Engineer: This site on a bacterial beta-lactamase mixes greasy and charged side chains on helices beside a loop, so a binder must cover nonpolar surface without stranding polar groups away from water.

The target sequence is: MPLTEEDGYRLYNERKFKEAFDILFDKAAYENNAEAQYYIGKMYRDGDGVEQSEENAIKWWTKARRNGQRDAAFQMSELITSTKNMF

The starting nanobody is: QVQLVESGGGLVQPGGSLRLSCAASGFTLDDKLMTWVRQAPGKGPEWIAVILADVVLWRTDSTKGRFTISRDNAKNTLYLQMTSLKPEDTALYYCAKVVLSGGQLYIEYRGPGTQVTVSS

Analyst: Every structure here is a model, and every binding outcome is computed rather than measured. Numbering is sequential along each chain, and each variant is compared with the baseline, the best design so far.

Engineer: What does Val56→Asp + Leu105→Asp do to the starting nanobody?

Analyst: It ranks far worse. In CDR3, Leu105 originally rests against target Ile80 and Thr83, while Val56 in CDR2 grazes target Ser77. The variant cannot be placed reliably, so a penalty for burying charge is only an inference.

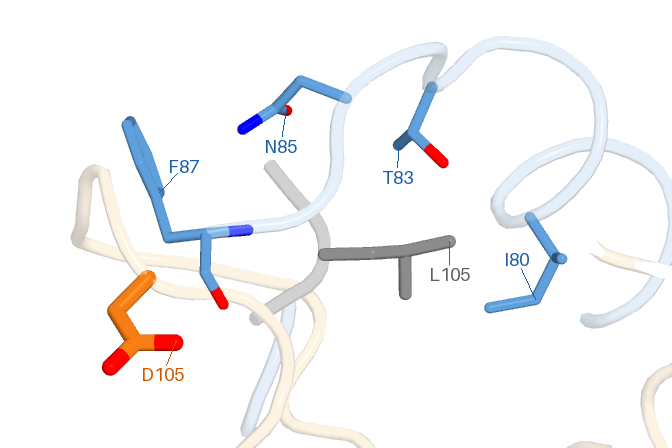
Leu105→Asp is overlaid on the earlier pose near target Ile80 and Thr83, with the old side chain gray, the new orange and target residues blue. These views use one predicted model apiece and draw its polar contacts as dashes; the discussion ignores those that don't recur across predictions.

Engineer: And Trp58→His + Leu105→Ala?

Analyst: Predicted affinity is lower. Trp58 in CDR2 leans on target Thr81, which histidine only brushes, and Ala105 no longer reaches target Ile80. Both smaller side chains probably leave surface uncovered.

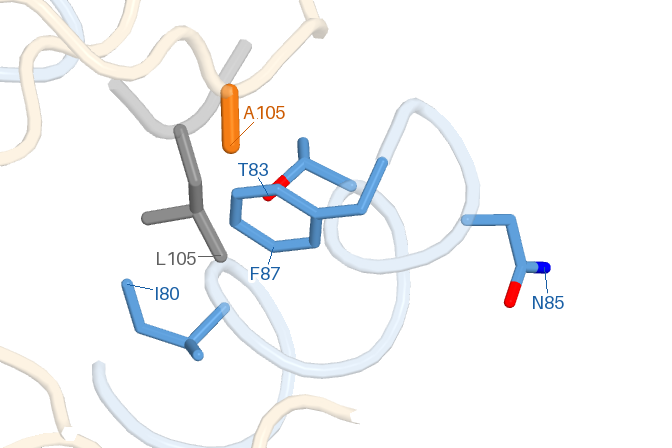
Leu105→Ala is shown with target Ile80, Thr83 and Phe87.

Engineer: What about Ala53→Asp + Gln104→Tyr?

Analyst: This ranks better and becomes the baseline. Ala53 in CDR2 hardly meets the target, whereas Asp53 forms a salt bridge with its Arg66. In CDR3, Tyr104 trades target Phe87 for Lys84 and keeps Asn85, while the neighboring binder backbone gains hydrogen bonds to Lys84 and Asn85. Either charge pairing or loop fit could be responsible.

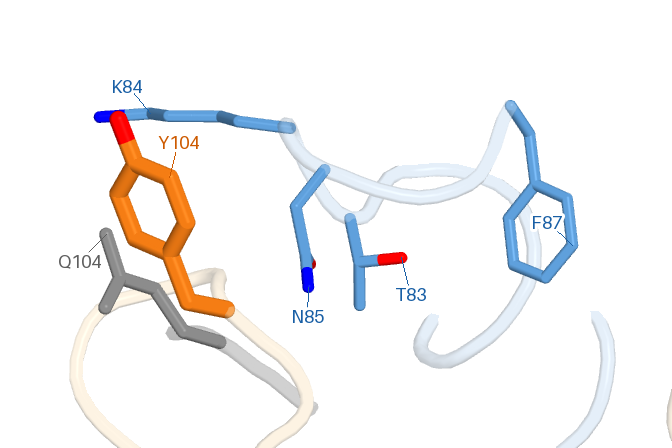
Gln104→Tyr is shown with target Lys84, Asn85 and Phe87.

Engineer: How does Trp58→Tyr + Gly103→Ser compare?

Analyst: It ranks about the same, so the baseline stays. Tyr58 retains tryptophan's contacts with target Met86 and Phe87, suggesting that another large ring can serve. Ser103 in CDR3 keeps glycine's backbone bonds and adds a hydrogen bond to target Glu54, without evident net benefit.

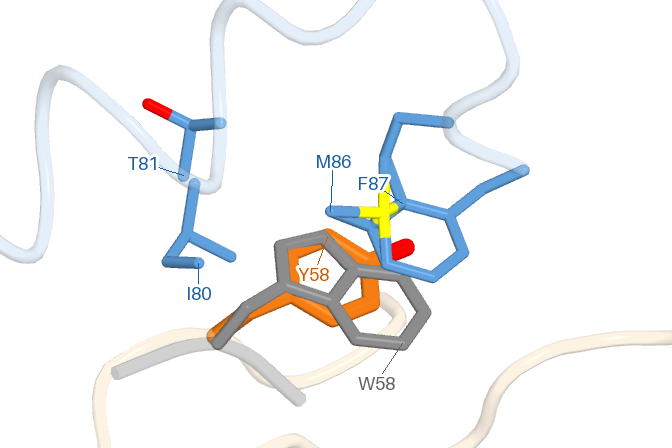
Trp58→Tyr appears beside target Thr81, Met86 and Phe87.

Engineer: What happens with Trp58→Asn + Leu105→Ala?

Analyst: It is predicted to bind worse. Asn58 has no lasting hold on the target. Ala105 makes backbone hydrogen bonds to target Lys84 and Met86, but these apparently cannot replace the nonpolar packing of leucine and tryptophan.

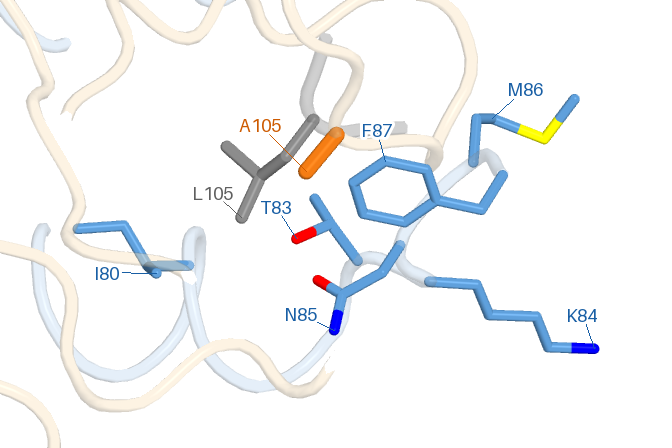
Leu105→Ala appears beside target Ile80, Lys84 and Met86.

Engineer: And Asp30→Trp + Val50→Ile?

Analyst: Predicted affinity is essentially unchanged, and neither is kept. In CDR1, Trp30 reaches target Thr62 and Arg66, where aspartate has no stable contact. Position 50 in CDR2 shifts from target Ile80 to Phe87, and binder Leu52 loses target Thr62, so gains and losses may cancel.

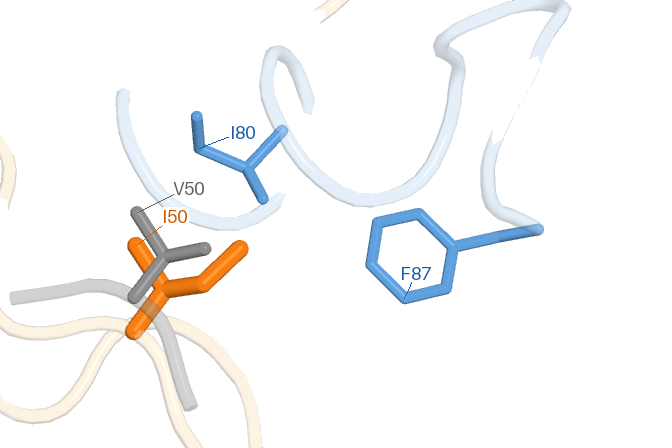
Val50→Ile is drawn with target Ile80 and Phe87.

Engineer: Where does Trp58→Ile + Leu105→Phe fall?

Analyst: It ranks worse. Both positions lose target Phe87, and binder residues 33, 50 and 105 lose target Ile80, although Ile58 reaches it. Both replacements are hydrophobic, which suggests that shape matters too.

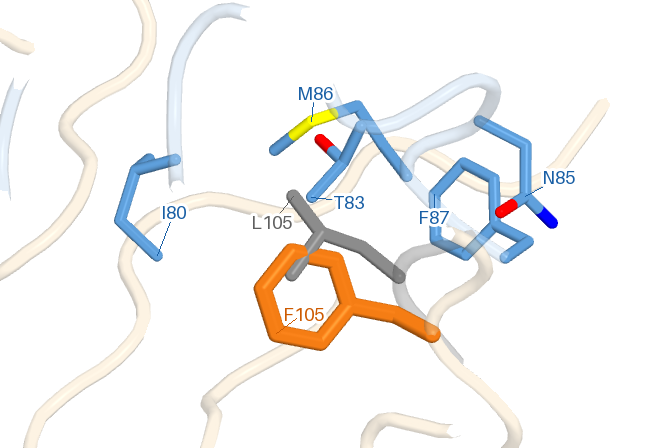
Leu105→Phe is drawn with target Ile80, Met86 and Phe87.

Engineer: What of Val50→Thr + Leu100→Phe?

Analyst: Predicted affinity drops. Phe100 in CDR3 adds target Ile58, Ile80 and Thr83 to leucine's Glu54 and Leu79, while the more polar Thr50 lets go of Ile80. That loss or an awkward fit of the ring might outweigh the added contact.

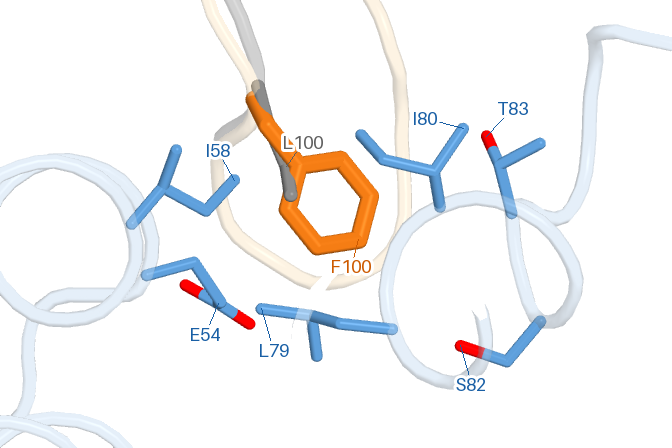
Leu100→Phe is shown among target Glu54, Ile58, Leu79 and Ile80.

Engineer: How about Asp53→Glu + Leu105→Gln?

Analyst: It ranks roughly level, leaving the baseline in place. The longer Glu53 pairs with target Arg65 as well as Arg66. Gln105 stays against target Ile80 and exchanges leucine's loop packing for hydrogen bonds, including to target Thr83 and Asn85. Polarity may be tolerable here given enough reach and bonding partners.

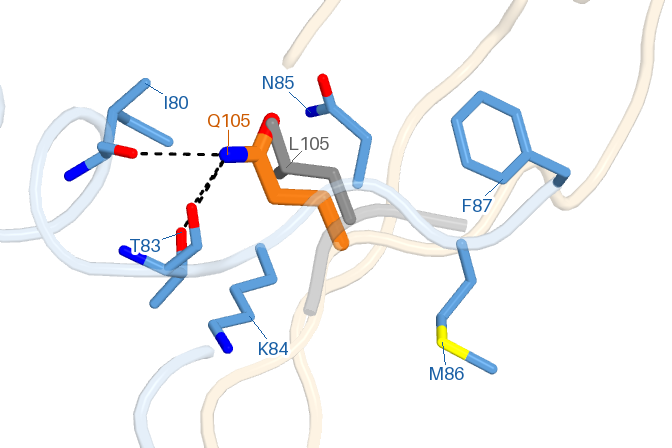
Leu105→Gln is shown among target Ile80, Thr83 and Asn85.

Engineer: And Asp31→Ser + Leu100→Tyr?

Analyst: The pair is predicted to bind worse. Ser31 in CDR1 turns a glancing contact with target Arg66 into a hydrogen bond, and Tyr100 bonds to target Glu54. However, binder Leu33 and Val50 lose target Ile80, and Trp58 loses target Phe87. The bulky ring may displace packing elsewhere.

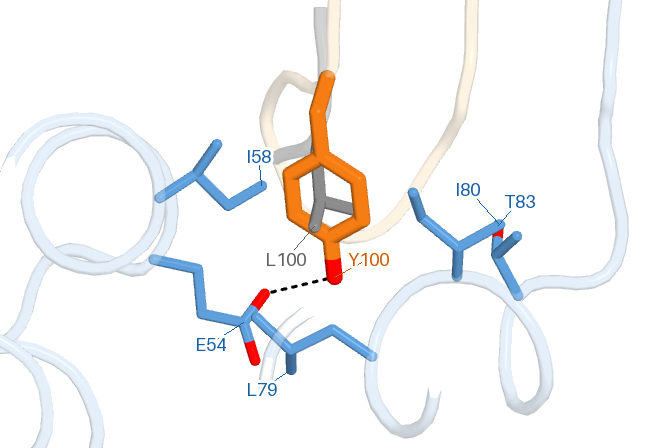
Leu100→Tyr appears with target Glu54, Ile58 and Ile80.

Engineer: What does Leu57→Gln + Trp58→Ser do?

Analyst: Predicted affinity is far lower. Leu57 in CDR2 covers target Met76, Ser77 and Ile80. Glutamine keeps only Ile80 of these, adding a hydrogen bond to target Thr81, while Ser58 finds no consistent partner. Making both neighbors polar probably dismantles a hydrophobic patch.

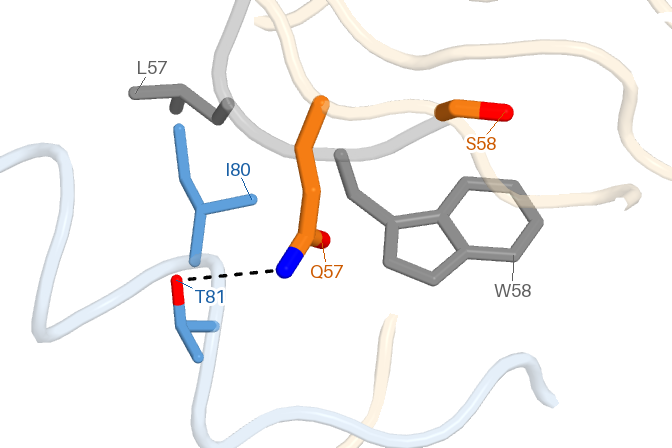
Leu57→Gln + Trp58→Ser is shown near target Ile80 and Thr81, with the old binder overlaid on the new pose.

Engineer: And Leu105→Ile alone?

Analyst: It is predicted to bind better and joins the baseline. Ile105 keeps target Thr83, Phe87 and the backbone bond to Asn85, but gives up Ile80 and Met86. Binder Leu100 now reaches target Ile80, so branching nearer the backbone may let CDR3 settle more favorably.

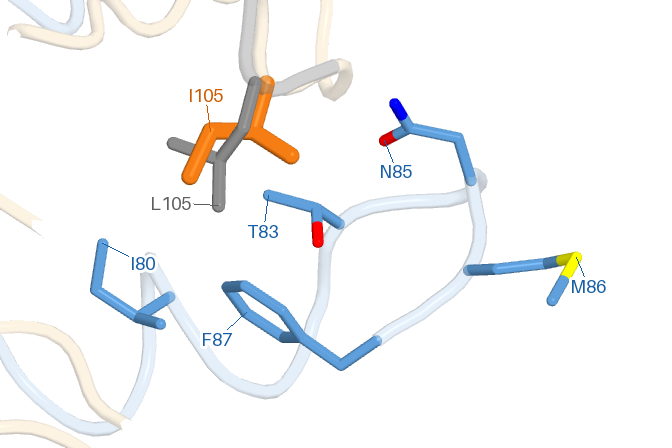
Leu105→Ile appears with target Ile80, Thr83 and Phe87.

Engineer: How does Val55→Tyr + Ile105→Leu fare?

Analyst: It ranks worse. Tyr55 in CDR2 keeps valine's contact with target Arg65 and adds Ala73. Leu105 reclaims target Ile80, while binder Leu100 loses both that residue and target Ile58. This fits the preference for Ile105, though tyrosine may also contribute.

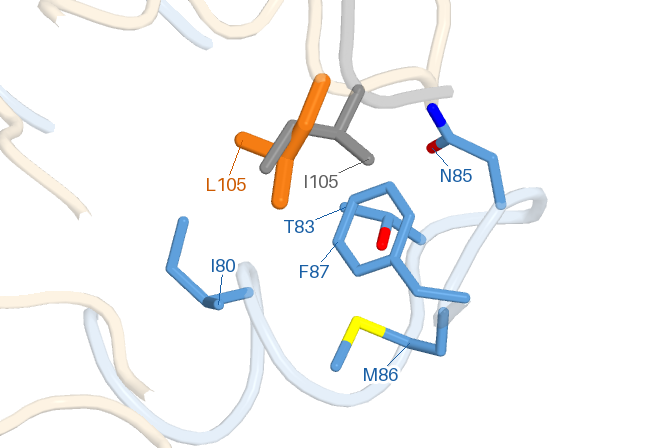
Ile105→Leu is drawn beside target Ile80, Thr83 and Phe87.

Engineer: What about Val50→Leu + Tyr104→Thr?

Analyst: That variant is predicted to bind far worse. Leu50 holds target Ile80 but loses Phe87, and Thr104 trades target Lys84 for Phe87. Binder Trp58 and Leu100 also shed contacts. Despite new backbone bonds from Ile105, the rearranged interface seems a poorer fit.

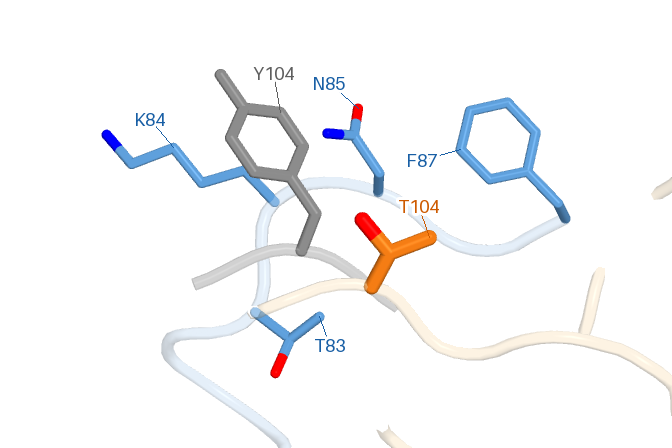
Tyr104→Thr is drawn beside target Lys84, Asn85 and Phe87.

Engineer: And Asp31→His + Ile105→Ser?

Analyst: Predicted affinity is lower. In this baseline Asp31 forms a salt bridge with target Arg66, which histidine merely lies against. Ser105 hydrogen-bonds to the target loop but lacks isoleucine's packing against Thr83 and Phe87 there. Either loss could matter.

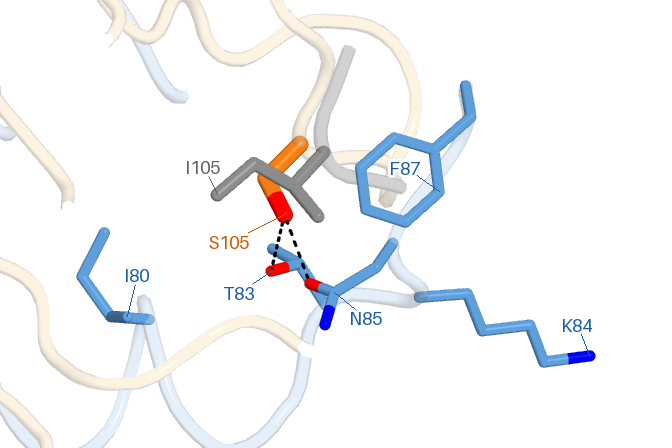
Ile105→Ser is shown near target Thr83, Lys84 and Phe87.

Engineer: What comes of Asp31→Glu + Trp58→Asn?

Analyst: It ranks worse. Glu31 bridges to target Lys63 as well as Arg66, but Asn58 abandons tryptophan's contacts with target Ile80, Thr81 and Phe87. Extra charge pairing apparently fails to offset the lost packing.

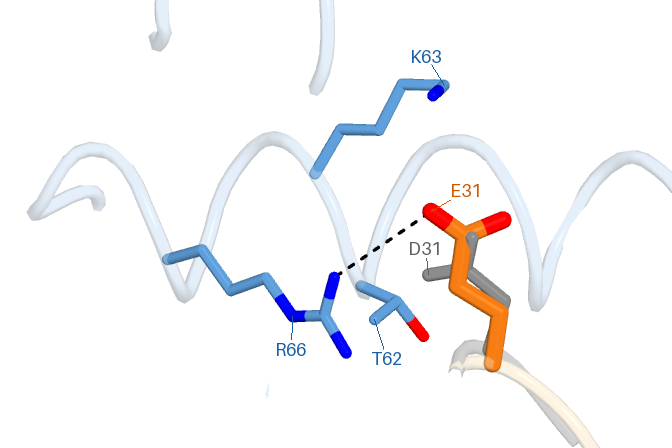
Asp31→Glu is shown near target Thr62, Lys63 and Arg66.

Engineer: How about Ser101→Arg + Gly103→Thr, both in CDR3?

Analyst: They lower predicted affinity. Position 101 only skims the target either way. Thr103 loses glycine's backbone bonds to target Glu54 and Lys84, and binder Gly102 loses its own to Glu54. Since serine preserves the bonds at 103, threonine's branching may strain the turn.

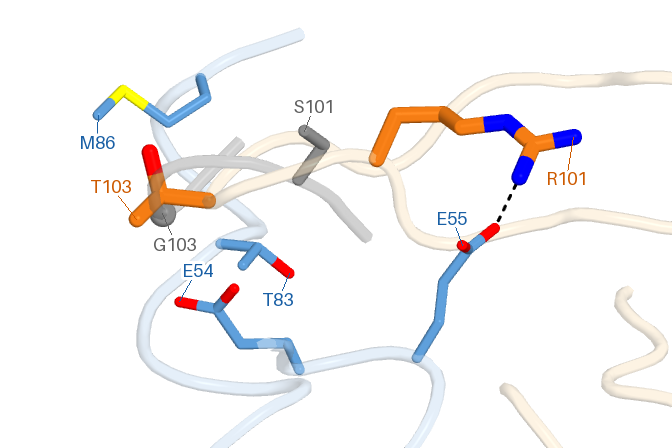
Ser101→Arg + Gly103→Thr appears with target Glu54, Glu55 and Thr83.

Engineer: And Leu52→Ile + Leu100→Ile?

Analyst: Predicted affinity is higher, and both enter the baseline. Ile52 in CDR2 keeps target Met76 but releases Thr62. Ile100 trades target Ile58 for Thr83 while retaining Glu54, Leu79 and Ile80. A better shape match is plausible, but the contacts alone do not explain the gain.

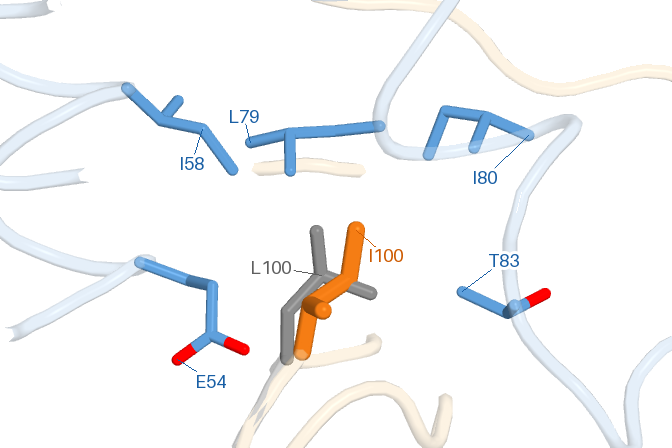
Leu100→Ile appears with target Ile58, Leu79, Ile80 and Thr83.

Engineer: What does Ile100→Tyr + Tyr104→Arg do?

Analyst: It ranks far worse. Tyr100 adds target Ile58, yet binder Leu33 and Trp58 lose target Ile80. Arg104 keeps target Asn85 but leaves Lys84, which also loses its backbone bond to binder Gly103. Crowding at 100 and repulsion between arginine and lysine are possible causes.

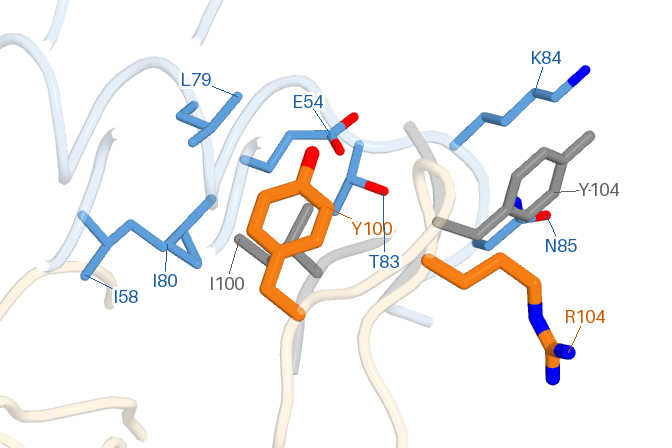
Ile100→Tyr + Tyr104→Arg is drawn with target Ile58, Ile80, Lys84 and Asn85.

Engineer: Which design ranks best overall?

Analyst: The one carrying Leu52→Ile + Ala53→Asp + Leu100→Ile + Gln104→Tyr + Leu105→Ile. It is predicted to bind far better than the start, with a confidently modeled interface.

Its sequence is: QVQLVESGGGLVQPGGSLRLSCAASGFTLDDKLMTWVRQAPGKGPEWIAVIIDDVVLWRTDSTKGRFTISRDNAKNTLYLQMTSLKPEDTALYYCAKVVISGGYIYIEYRGPGTQVTVSS

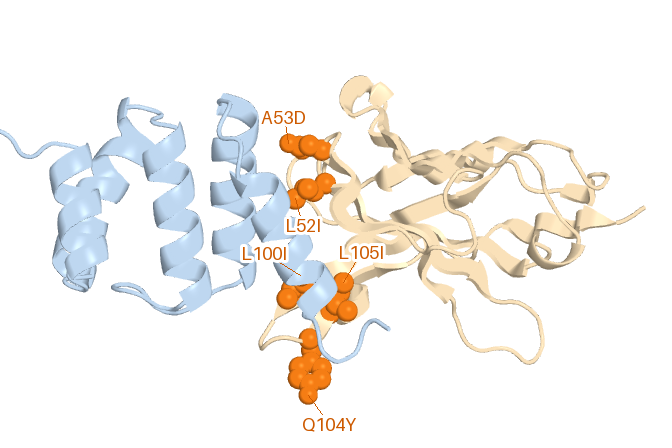
The whole final complex shows the target in pale blue and the binder in pale orange, with side chains that differ from the start as orange spheres.

Engineer: So what does this target want from a binder?

Analyst: The predictions favor hydrophobic cover around target Ile80, supplied by binder Leu33, Val50, Leu57, Trp58 and Ile100, with Ile52 against target Met76 and framework Trp47 against target Met86. Beside that patch, acidic binder residues at 53 and 54 pair with target Arg66 and Arg65.

Along the target loop, they favor a small residue at binder position 103 that preserves backbone hydrogen bonds, tyrosine at 104 and isoleucine at 105. Only Ile105's advantage is isolated by a single substitution, so the other preferences are inferred from pairs and contacts.

The patterns to avoid are those of the lower-ranked variants: aromatic rings at 100, threonine at 103, threonine or arginine at 104, tiny, acidic or aromatic residues at 105, and loss of the large ring at 58, especially alongside a polar residue at 57. Added hydrogen bonds or salt bridges seldom compensate in these models when the nonpolar packing is disturbed.